# Nanobody variants against a bacterial sensory transduction regulator

Target, a sensory transduction regulator from Corynebacterium: MGGVTVSDNNVSTVTIDRIVDAAAQAGIGVEADSTGRVAQGLHEDLQIMIVLLDSVFIARADSATDTPADTPEATLYLAANEVNSTLVGARAIVGNRSENLIVRTESEVHCAAGMNDPQLRATVTDAVDKVVSAHNAMVVLSEQIEAAQAEVEQAETERSSGDSELEQ

Starting nanobody, numbered sequentially along its chain: QWQLVESGGGLVQAGGSLRLSCTASGFTVSKVIMGWYRQTAGNEREWVAFIVGEDFTFYADSVKGRFTISRDNAKNTVYLQMNSLKPEDTAVYYCAARKKGGRERSWGQGTPVTVSS

Here is the predicted structure of the unmutated complex.
Amino acid sequence: MGGVTVSDNNVSTVTIDRIVDAAAQAGIGVEADSTGRVAQGLHEDLQIMIVLLDSVFIARADSATDTPADTPEATLYLAANEVNSTLVGARAIVGNRSENLIVRTESEVHCAAGMNDPQLRATVTDAVDKVVSAHNAMVVLSEQIEAAQAEVEQAETERSSGDSELEQ
Amino acid sequence: QWQLVESGGGLVQAGGSLRLSCTASGFTVSKVIMGWYRQTAGNEREWVAFIVGEDFTFYADSVKGRFTISRDNAKNTVYLQMNSLKPEDTAVYYCAARKKGGRERSWGQGTPVTVSS
């Protein structure tokens, strides 16, 4: 901060250290690991991971659910489909390789041509915001899908029973 | 402390339009999940719409294509534009804010909407 907000307008290679610095300027605390290709931290109550590959970096959050992986319910898969058909620049994935389903949200940024500092700040911020937004959409959509299924089941039960209590 | 104030409700003819507003204080609307719910007498609150992130919006099937949720970050305000209103849209409409990661909602006091035939 000696040259407070010194912006490098030159395009240069995206590195994990530059990603960490860009995130910090947006209030996103991540720390690089020993590989120099991964940074992680807690942001918005999510464990955020940023993975730097040769031509892209990927912002990612994995969230455990209480839903067993062998569930017969399509709820999380339907929610992911809605997110993927609605959001631009992010995706939601339901992983079923653990005891419970895992919700993964990701946003990837193409960076092979390099970026200047303002570009990197903007794209890191946007990618993390999209990961968080996709996670939040997954949470709300899965609840609303469950609620809608419960209402349909209740209406079918009441219709079958000839519910007449409301004829006043 | 989180506060939500709804406005814009009223009486409208079927086929008409109305815009509801929800002004927030104590938090930034772009940092949380904002939504609209509605309630008729004797029933539970029904979800209508929510908005997250950079204007990602989701709607209940009963209102898709007729209602639009939007946000003005400069005014810290969320809107519900209701078009092609039907008598079955008659309800008290509530704005809700939800912390990320939590299930608890902060609610406004509600604004009544009556759609007459």
């Amino acid at each position: 901060m000696g040259g407070v907000t010194v912006s490098d307008n030159n395009v240069s290679t995206v590195t994990i250290d530059r990603i960490v610095d860009a995130a910090a300027q947006a209030g996103i605390g991540v720390e690089a690991d020993s590989t120099g290709r991964v940074a992680q931290g807690l942001h918005e109550d999510l464990q955020i991971m940023i993975v730097l590959l040769d031509s892209v970096f990927i912002a990612r959050a994995d969230s455990a659910t209480d839903t067993p992986a062998d569930t017969p319910e399509a709820t999380l898969y339907l929610a992911a489909n809605e997110v993927n058909s609605t959001l631009v620049g992010a995706r939601a994935i339901v992983g079923n390789r653990s005891e419970n389903l895992i919700v993964r949200t990701e946003s990837e940024v193409h960076c092979a041509a390099g970026m200047n500092d303002p570009q990197l700040r903007a794209t890191v911020t946007d990618a993390v915001d999209k990961v968080v937004s996709a996670h939040n959409a997954m949470v709300v959509l899965s609840e609303q899908i469950e609620a809608a299924q419960a209402e349909v089941e209740q209406a079918e039960t009441e219709r079958s029973s000839g519910d007449s209590e409301l004829e006043q | 402390q989180w506060q939500l104030v709804e406005s814009g409700g009223g009486l409208v003819q079927a086929g008409g339009s109305l815009r509801l507003s929800c002004t927030a204080s104590g938090f930034t609307v772009s940092k949380v999940i904002m939504g609209w719910y509605r309630q008729t007498a004797g029933n539970e609150r029904e979800w209508v719409a929510f908005i997250v992130g950079e204007d990602f919006t989701f709607y209940a099937d009963s209102v898709k294509g007729r209602f639009t949720i939007s946000r003005d970050n400069a005014k810290n305000t969320v809107y519900l534009q209701m078009n092609s209103l039907k008598p079955e849209d008659t309800a008290v409409y509530y704005c809700a804010a939800r912390k990320k990661g939590g299930r608890e909602r902060s609610w406004g006091q509600g604004t009544p909407v009556t759609v007459s035939s």

All structures and binding effects here are computed, and none has been measured.

## The CDR loops and the target's helical face

Problem: What does p.Arg105Tyr do in the nanobody's CDR3?

Solution: It is predicted to improve binding, and the variant becomes the incumbent, the design on which later trials build. Arginine forms a salt bridge with target Glu143, whereas tyrosine only grazes target Val140, Glu143 and Gln144. Binder Phe58 gains packing against target Val83, but the contacts do not clearly explain the benefit.

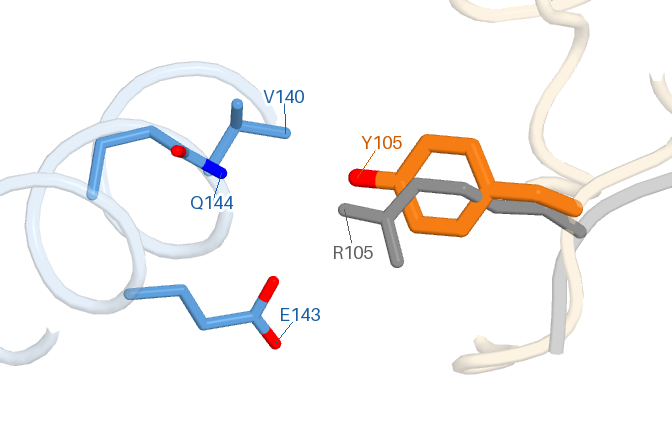
Substitution p.Arg105Tyr, with the old side chain gray, the new one orange and target Val140, Glu143 and Gln144 blue. Here and below, any dashes link polar atoms that lie close in one sampled model; only those that persist from model to model count as bonds in the text.

Problem: How does p.Ile33Asn fare in CDR1?

Solution: The variant is predicted to bind far more weakly. Isoleucine rests against target Asn136 and Val140, and with asparagine no reliable bound arrangement emerges. A polar amide is probably a poor cover for the valine.

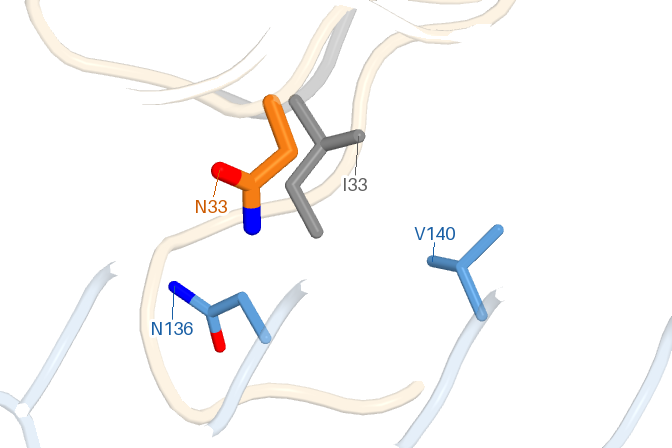
Substitution p.Ile33Asn beside target Asn136 and Val140.

Problem: What follows from pairing p.Val52His with p.Glu54His in CDR2?

Solution: Together they are predicted to impair binding severely. His52 keeps valine's contact with target Ser133 and adds Asn136. His54 replaces a negative charge near target Asp126 and hydrogen-bonds to Asp129. These apparently favorable contacts leave the loss unexplained.

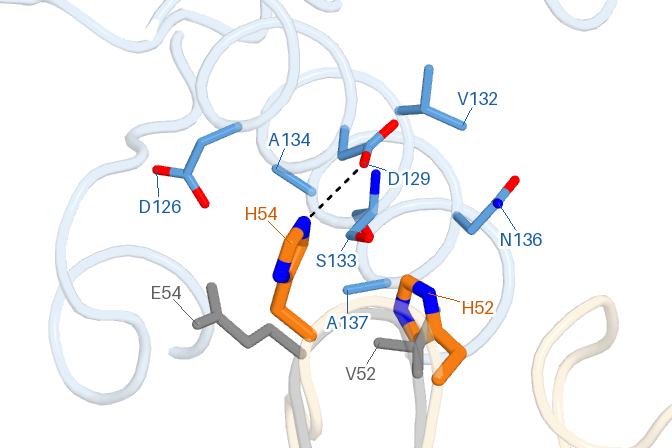
Substitutions p.Val52His and p.Glu54His near target Asp126, Asp129, Ser133 and Asn136.

Problem: How does p.Phe50Trp in CDR2 compare with the incumbent?

Solution: Much weaker binding is predicted. Phenylalanine lies against target Ala137, Val140 and Leu141, of which tryptophan keeps only Val140, and binder Phe58 loses target Val83. The larger ring seems to fit this hydrophobic patch poorly.

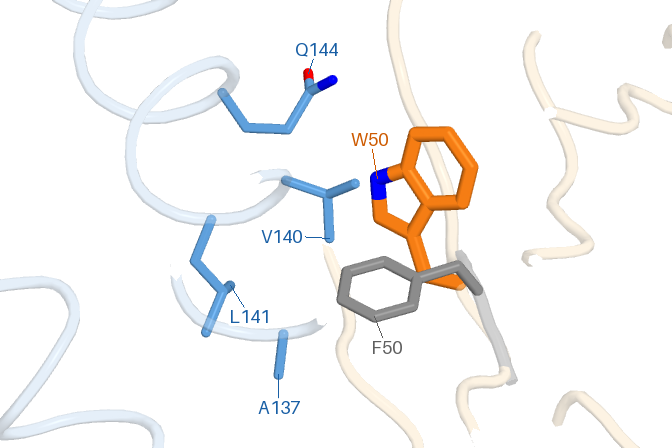
Substitution p.Phe50Trp with target Ala137, Val140, Leu141 and Gln144.

Problem: What if p.Val52Thr in CDR2 accompanies p.Tyr105Leu in CDR3?

Solution: This design is predicted to bind far more weakly. Threonine only brushes target Ser133, where valine packs, and Leu105 loses tyrosine's light contacts. Binder Phe58 also loses target Val83, although new packing appears elsewhere. Either substitution could be responsible.

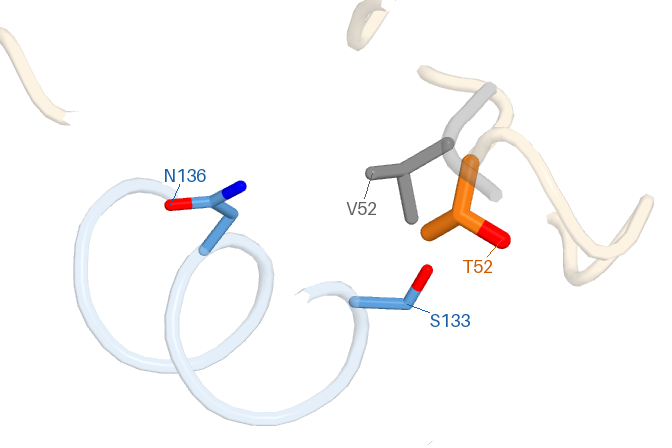
Substitution p.Val52Thr next to target Ser133 and Asn136.

Problem: What is the effect of p.Ile33Thr in CDR1 with p.Phe58Tyr in CDR2?

Solution: The pair is predicted to impair binding greatly, and the nanobody cannot be placed with confidence. In the incumbent, Ile33 covers target Asn136 and Val140, while Phe58 nestles among target Glu82, Val83, Thr86, Leu87, Ala137 and Leu141. Each substitution adds a hydroxyl that may be costly to bury, but their effects cannot be separated.

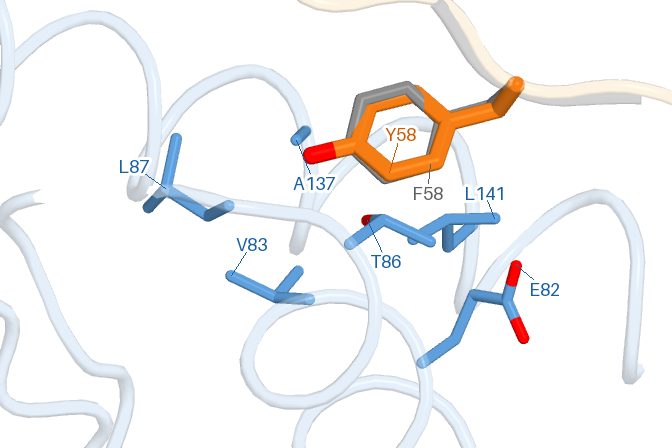
Substitution p.Phe58Tyr among target Glu82, Val83, Thr86, Leu87, Ala137 and Leu141.

## The acidic residues and the hydrophobic patch

Problem: What comes of p.Thr57Lys in CDR2 with p.Lys100Arg in CDR3?

Solution: The variant is predicted to bind more tightly, and both substitutions carry forward. Position 57 skims target Thr86 either way. Arg100 keeps lysine's salt bridge to target Glu44, adds one to Asp129 and packs against Asn136, which also gains a hydrogen bond from the backbone of binder Gly101. Arginine's broad charged group plausibly accounts for the gain, though it is not tested alone.

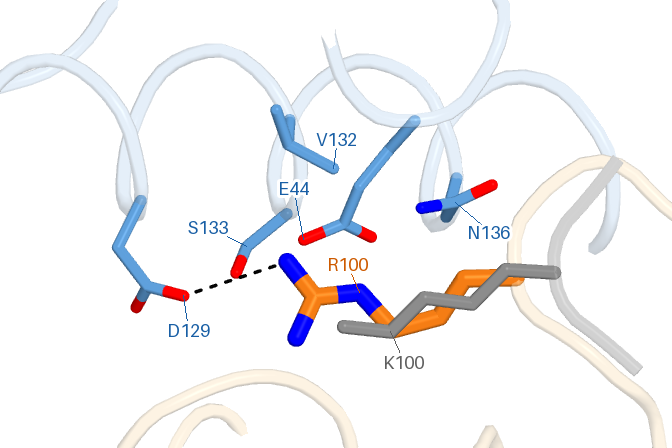
Substitution p.Lys100Arg with target Glu44, Asp129 and Asn136.

Problem: How does the new incumbent respond to p.Phe58Ile in CDR2?

Solution: The substitution is predicted to impair binding sharply. Isoleucine retains target Ala137 and Leu141 but gives up Glu82, Val83, Thr86 and Leu87. Binder Phe50 also loses packing, and Gly101 its hydrogen bond. The flat ring probably both fills this site and helps seat the nanobody.

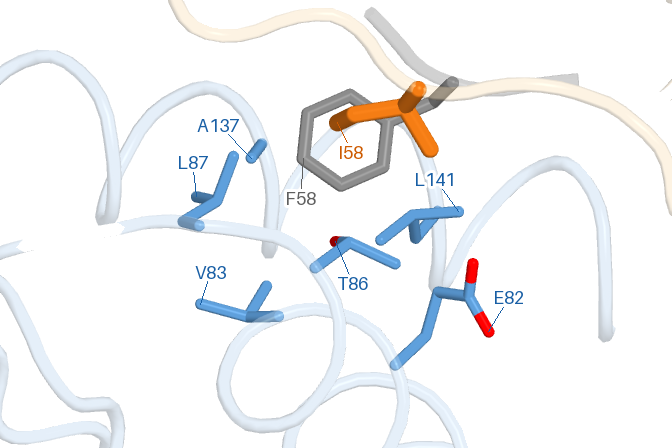
Substitution p.Phe58Ile amid target Glu82, Val83, Thr86, Leu87, Ala137 and Leu141.

Problem: What happens with p.Glu54His in CDR2 and p.Arg100Gln in CDR3?

Solution: Binding is predicted to weaken. His54 removes the like charge near target Asp126 but finds no lasting partner. Gln100 hydrogen-bonds to target Asn136, yet the salt bridges to Glu44 and Asp129 disappear, as does binder Gly101's hydrogen bond. Losing the positive charge is a likely contributor.

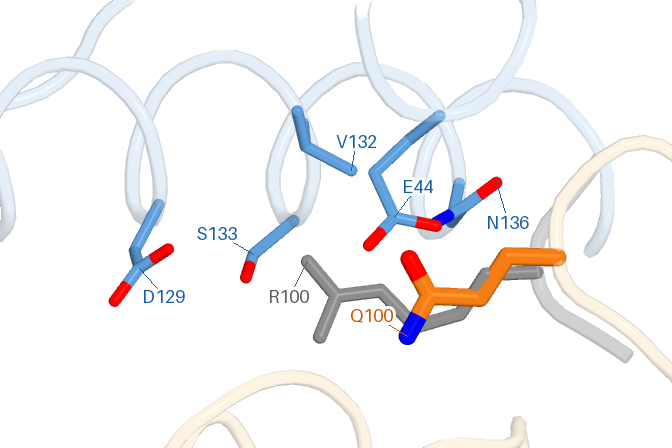
Substitution p.Arg100Gln near target Glu44, Asp129 and Asn136.

Problem: How do p.Arg98Leu and p.Tyr105Asp act together in CDR3?

Solution: They are predicted to impair binding heavily, leaving no dependable model of the complex. Leucine cannot reproduce arginine's salt bridge to target Glu143, and aspartate puts a negative charge where tyrosine brushes that same glutamate. Lost attraction and added repulsion may both matter.

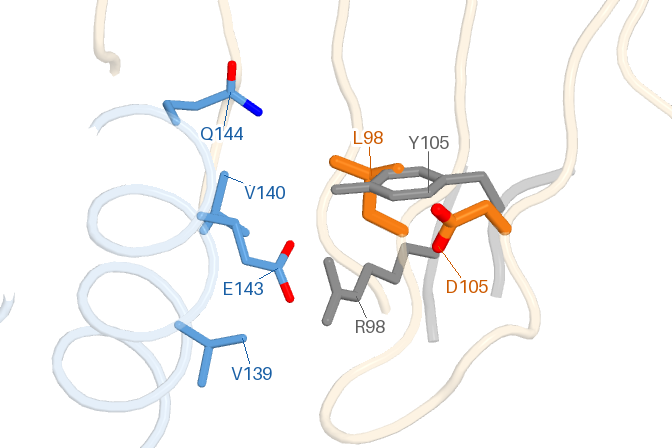
Substitutions p.Arg98Leu and p.Tyr105Asp beside target Val139, Val140, Glu143 and Gln144.

Problem: What about p.Arg100Lys with p.Tyr105Ser, also in CDR3?

Solution: This variant is predicted to bind much more weakly. Lysine keeps the bridge to target Glu44 but not Asp129, and serine lacks tyrosine's glancing contacts. Binder Val52 loses its packing against target Ser133, and binder Gly101 its bond to target Asn136. Both substitutions may share the blame.

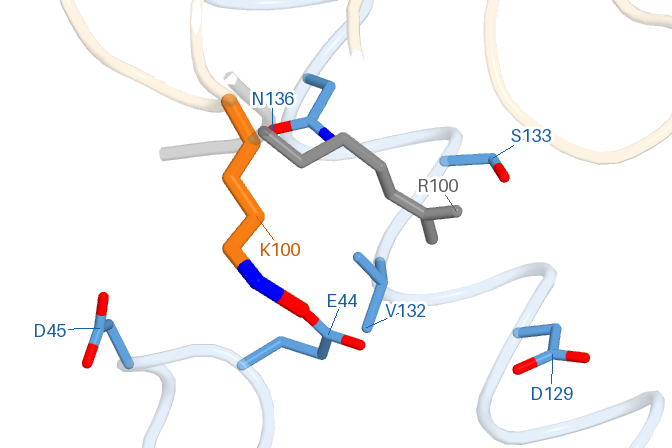
Substitution p.Arg100Lys with target Glu44, Asp45, Asp129 and Asn136.

## The CDR2 turn and neighboring loops

Problem: What do p.Gly53His and p.Glu54Asn do in CDR2?

Solution: They are predicted to impair binding. Position 53 stays in faint contact with target Asp129 and Ser133, while Asn54 trades the like charge near target Asp126 for marginal contacts. The cost may arise elsewhere, since binder Phe56 loses target Lys130 and binder Arg100 loses its bridge to target Asp129.

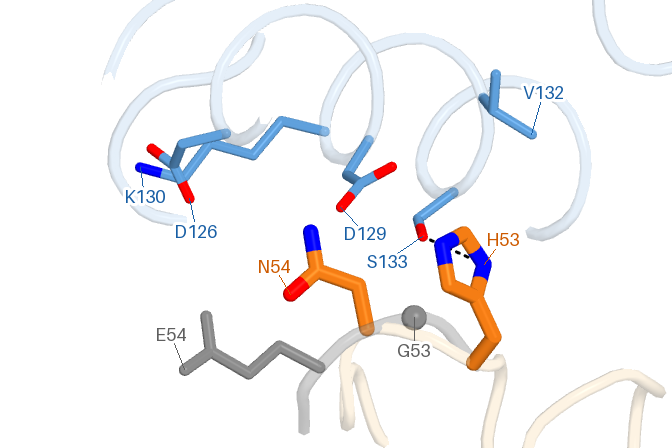
Substitutions p.Gly53His and p.Glu54Asn near target Asp126, Asp129, Lys130 and Ser133.

Problem: How do p.Gly53Ile and p.Glu54Lys fare at the same positions?

Solution: Far weaker binding is predicted. Lys54 turns the like-charge pairing with target Asp126 into a salt bridge and adds packing, while Ile53, like glycine, hardly meets the target. However, binder Arg100 loses target Asp129, and binder Gly101 loses its hydrogen bond. The turn may need glycine's flexibility, though neither trial isolates it.

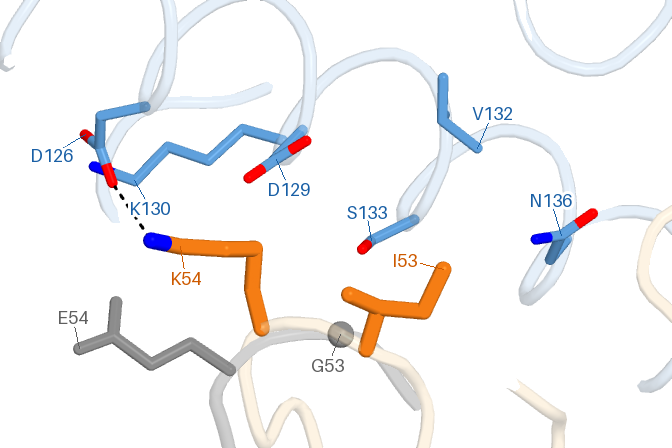
Substitutions p.Gly53Ile and p.Glu54Lys with target Asp126, Asp129, Lys130, Val132 and Ser133.

Problem: What results from p.Val52Ile with p.Phe56Gly in CDR2?

Solution: The design is predicted to bind more tightly and becomes the incumbent. Isoleucine extends valine's packing from target Ser133 to Asn136, and binder Arg100 gains target Val132. Glycine gives up phenylalanine's packing against target Leu87, Lys130 and Ser133, merely grazing Leu87. A better fit at position 52 may outweigh that loss, or removing the ring may let the loops settle.

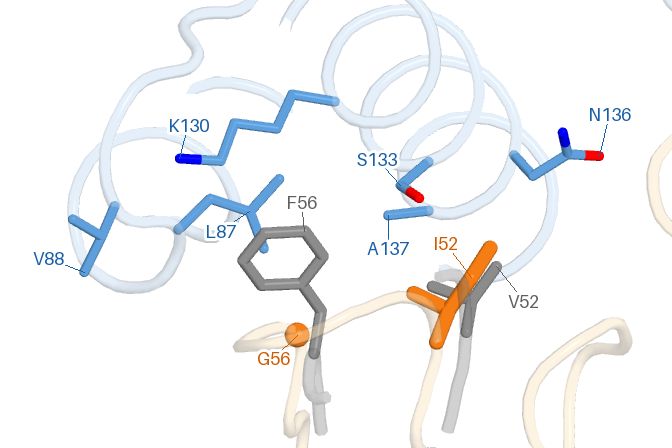
Substitutions p.Val52Ile and p.Phe56Gly beside target Leu87, Lys130, Ser133 and Asn136.

Problem: What changes with p.Arg100His and p.Gly101Ser in CDR3?

Solution: The pair is predicted to impair binding. Histidine packs against target Asn136 but lacks arginine's salt bridges, its Val132 contact and its hydrogen bond to Ser133. Ser101 exchanges glycine's backbone bond to target Asn136 for a slight touch on Asp45, and binder Ile33 loses target Asn136. A shorter, mostly neutral side chain probably suits the acidic site less well.

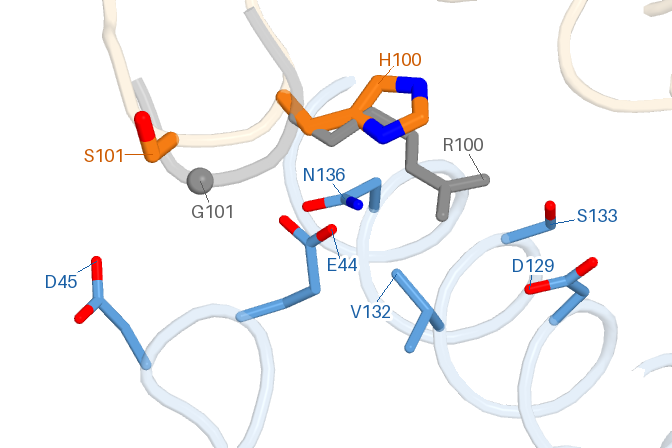
Substitutions p.Arg100His and p.Gly101Ser near target Glu44, Asp45, Asp129 and Asn136.

Problem: How does p.Lys31Thr in CDR1 combine with p.Lys57Pro in CDR2?

Solution: The variant is predicted to bind far more weakly. Before and after, position 31 has no stable target contact and position 57 only skims target Thr86. Binder Arg100 loses target Asp129, and the binder's own Glu44 approaches the like-charged target Glu151, although binder Ile52 and Asp55 gain contacts. Proline's rigidity or the lost positive charges may act indirectly.

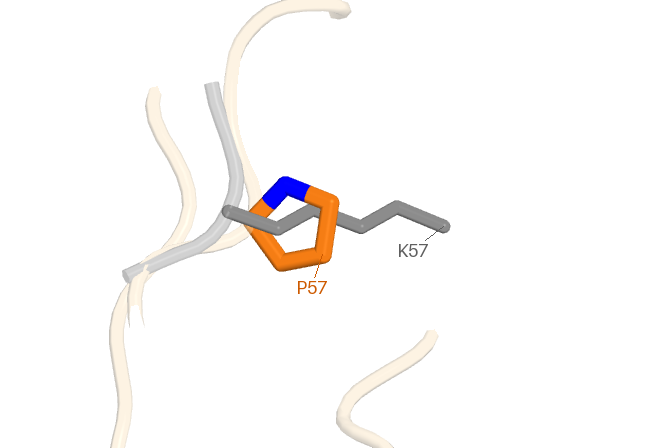
Substitution p.Lys57Pro, with no target residue near enough to draw.

## The whole interface

The best design carries p.Val52Ile, p.Phe56Gly, p.Thr57Lys, p.Lys100Arg and p.Arg105Tyr, and is predicted to bind far more tightly than the start, with a confidently modelled interface.

Its sequence: QWQLVESGGGLVQAGGSLRLSCTASGFTVSKVIMGWYRQTAGNEREWVAFIIGEDGKFYADSVKGRFTISRDNAKNTVYLQMNSLKPEDTAVYYCAARKRGGREYSWGQGTPVTVSS

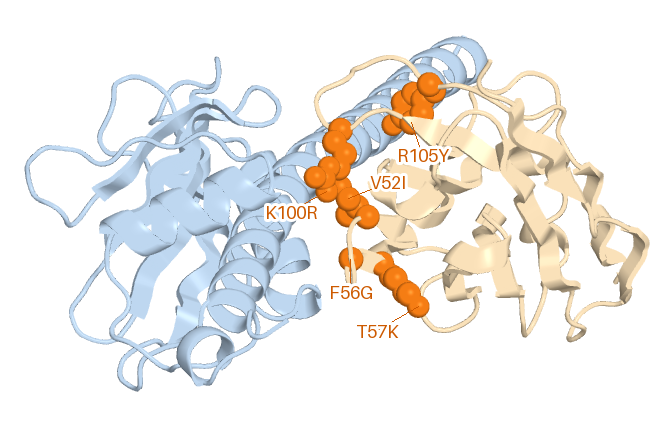
The final complex, with the target pale blue, the binder pale orange and side chains that differ from the start as orange spheres.

The predictions favor a hydrophobic center, with binder Ile33, Phe50 and Phe58 covering the target surface around Val83, Leu87, Ala137, Val140 and Leu141. Beside it they favor isoleucine at binder position 52, tested together with glycine at 56.

Around that center they favor positive side chains facing target acids: binder Arg98 at target Glu143, and binder Arg100 between target Glu44 and Asp129. Binder Gly101 bonds through its backbone to target Asn136, while framework Trp47 and Lys64 meet target Gln144 and Glu82, respectively. Binder position 105 is an exception, favoring tyrosine over a salt-bridging arginine.

The predictions disfavor a polar residue at binder position 33, a larger ring at 50 and loss of the ring at 58. Paired substitutions also caution against removing the charge at 98 or 100, enlarging Gly53 and placing proline at 57. A new local contact is a poor guide by itself, because several variants gain one while their predicted binding weakens.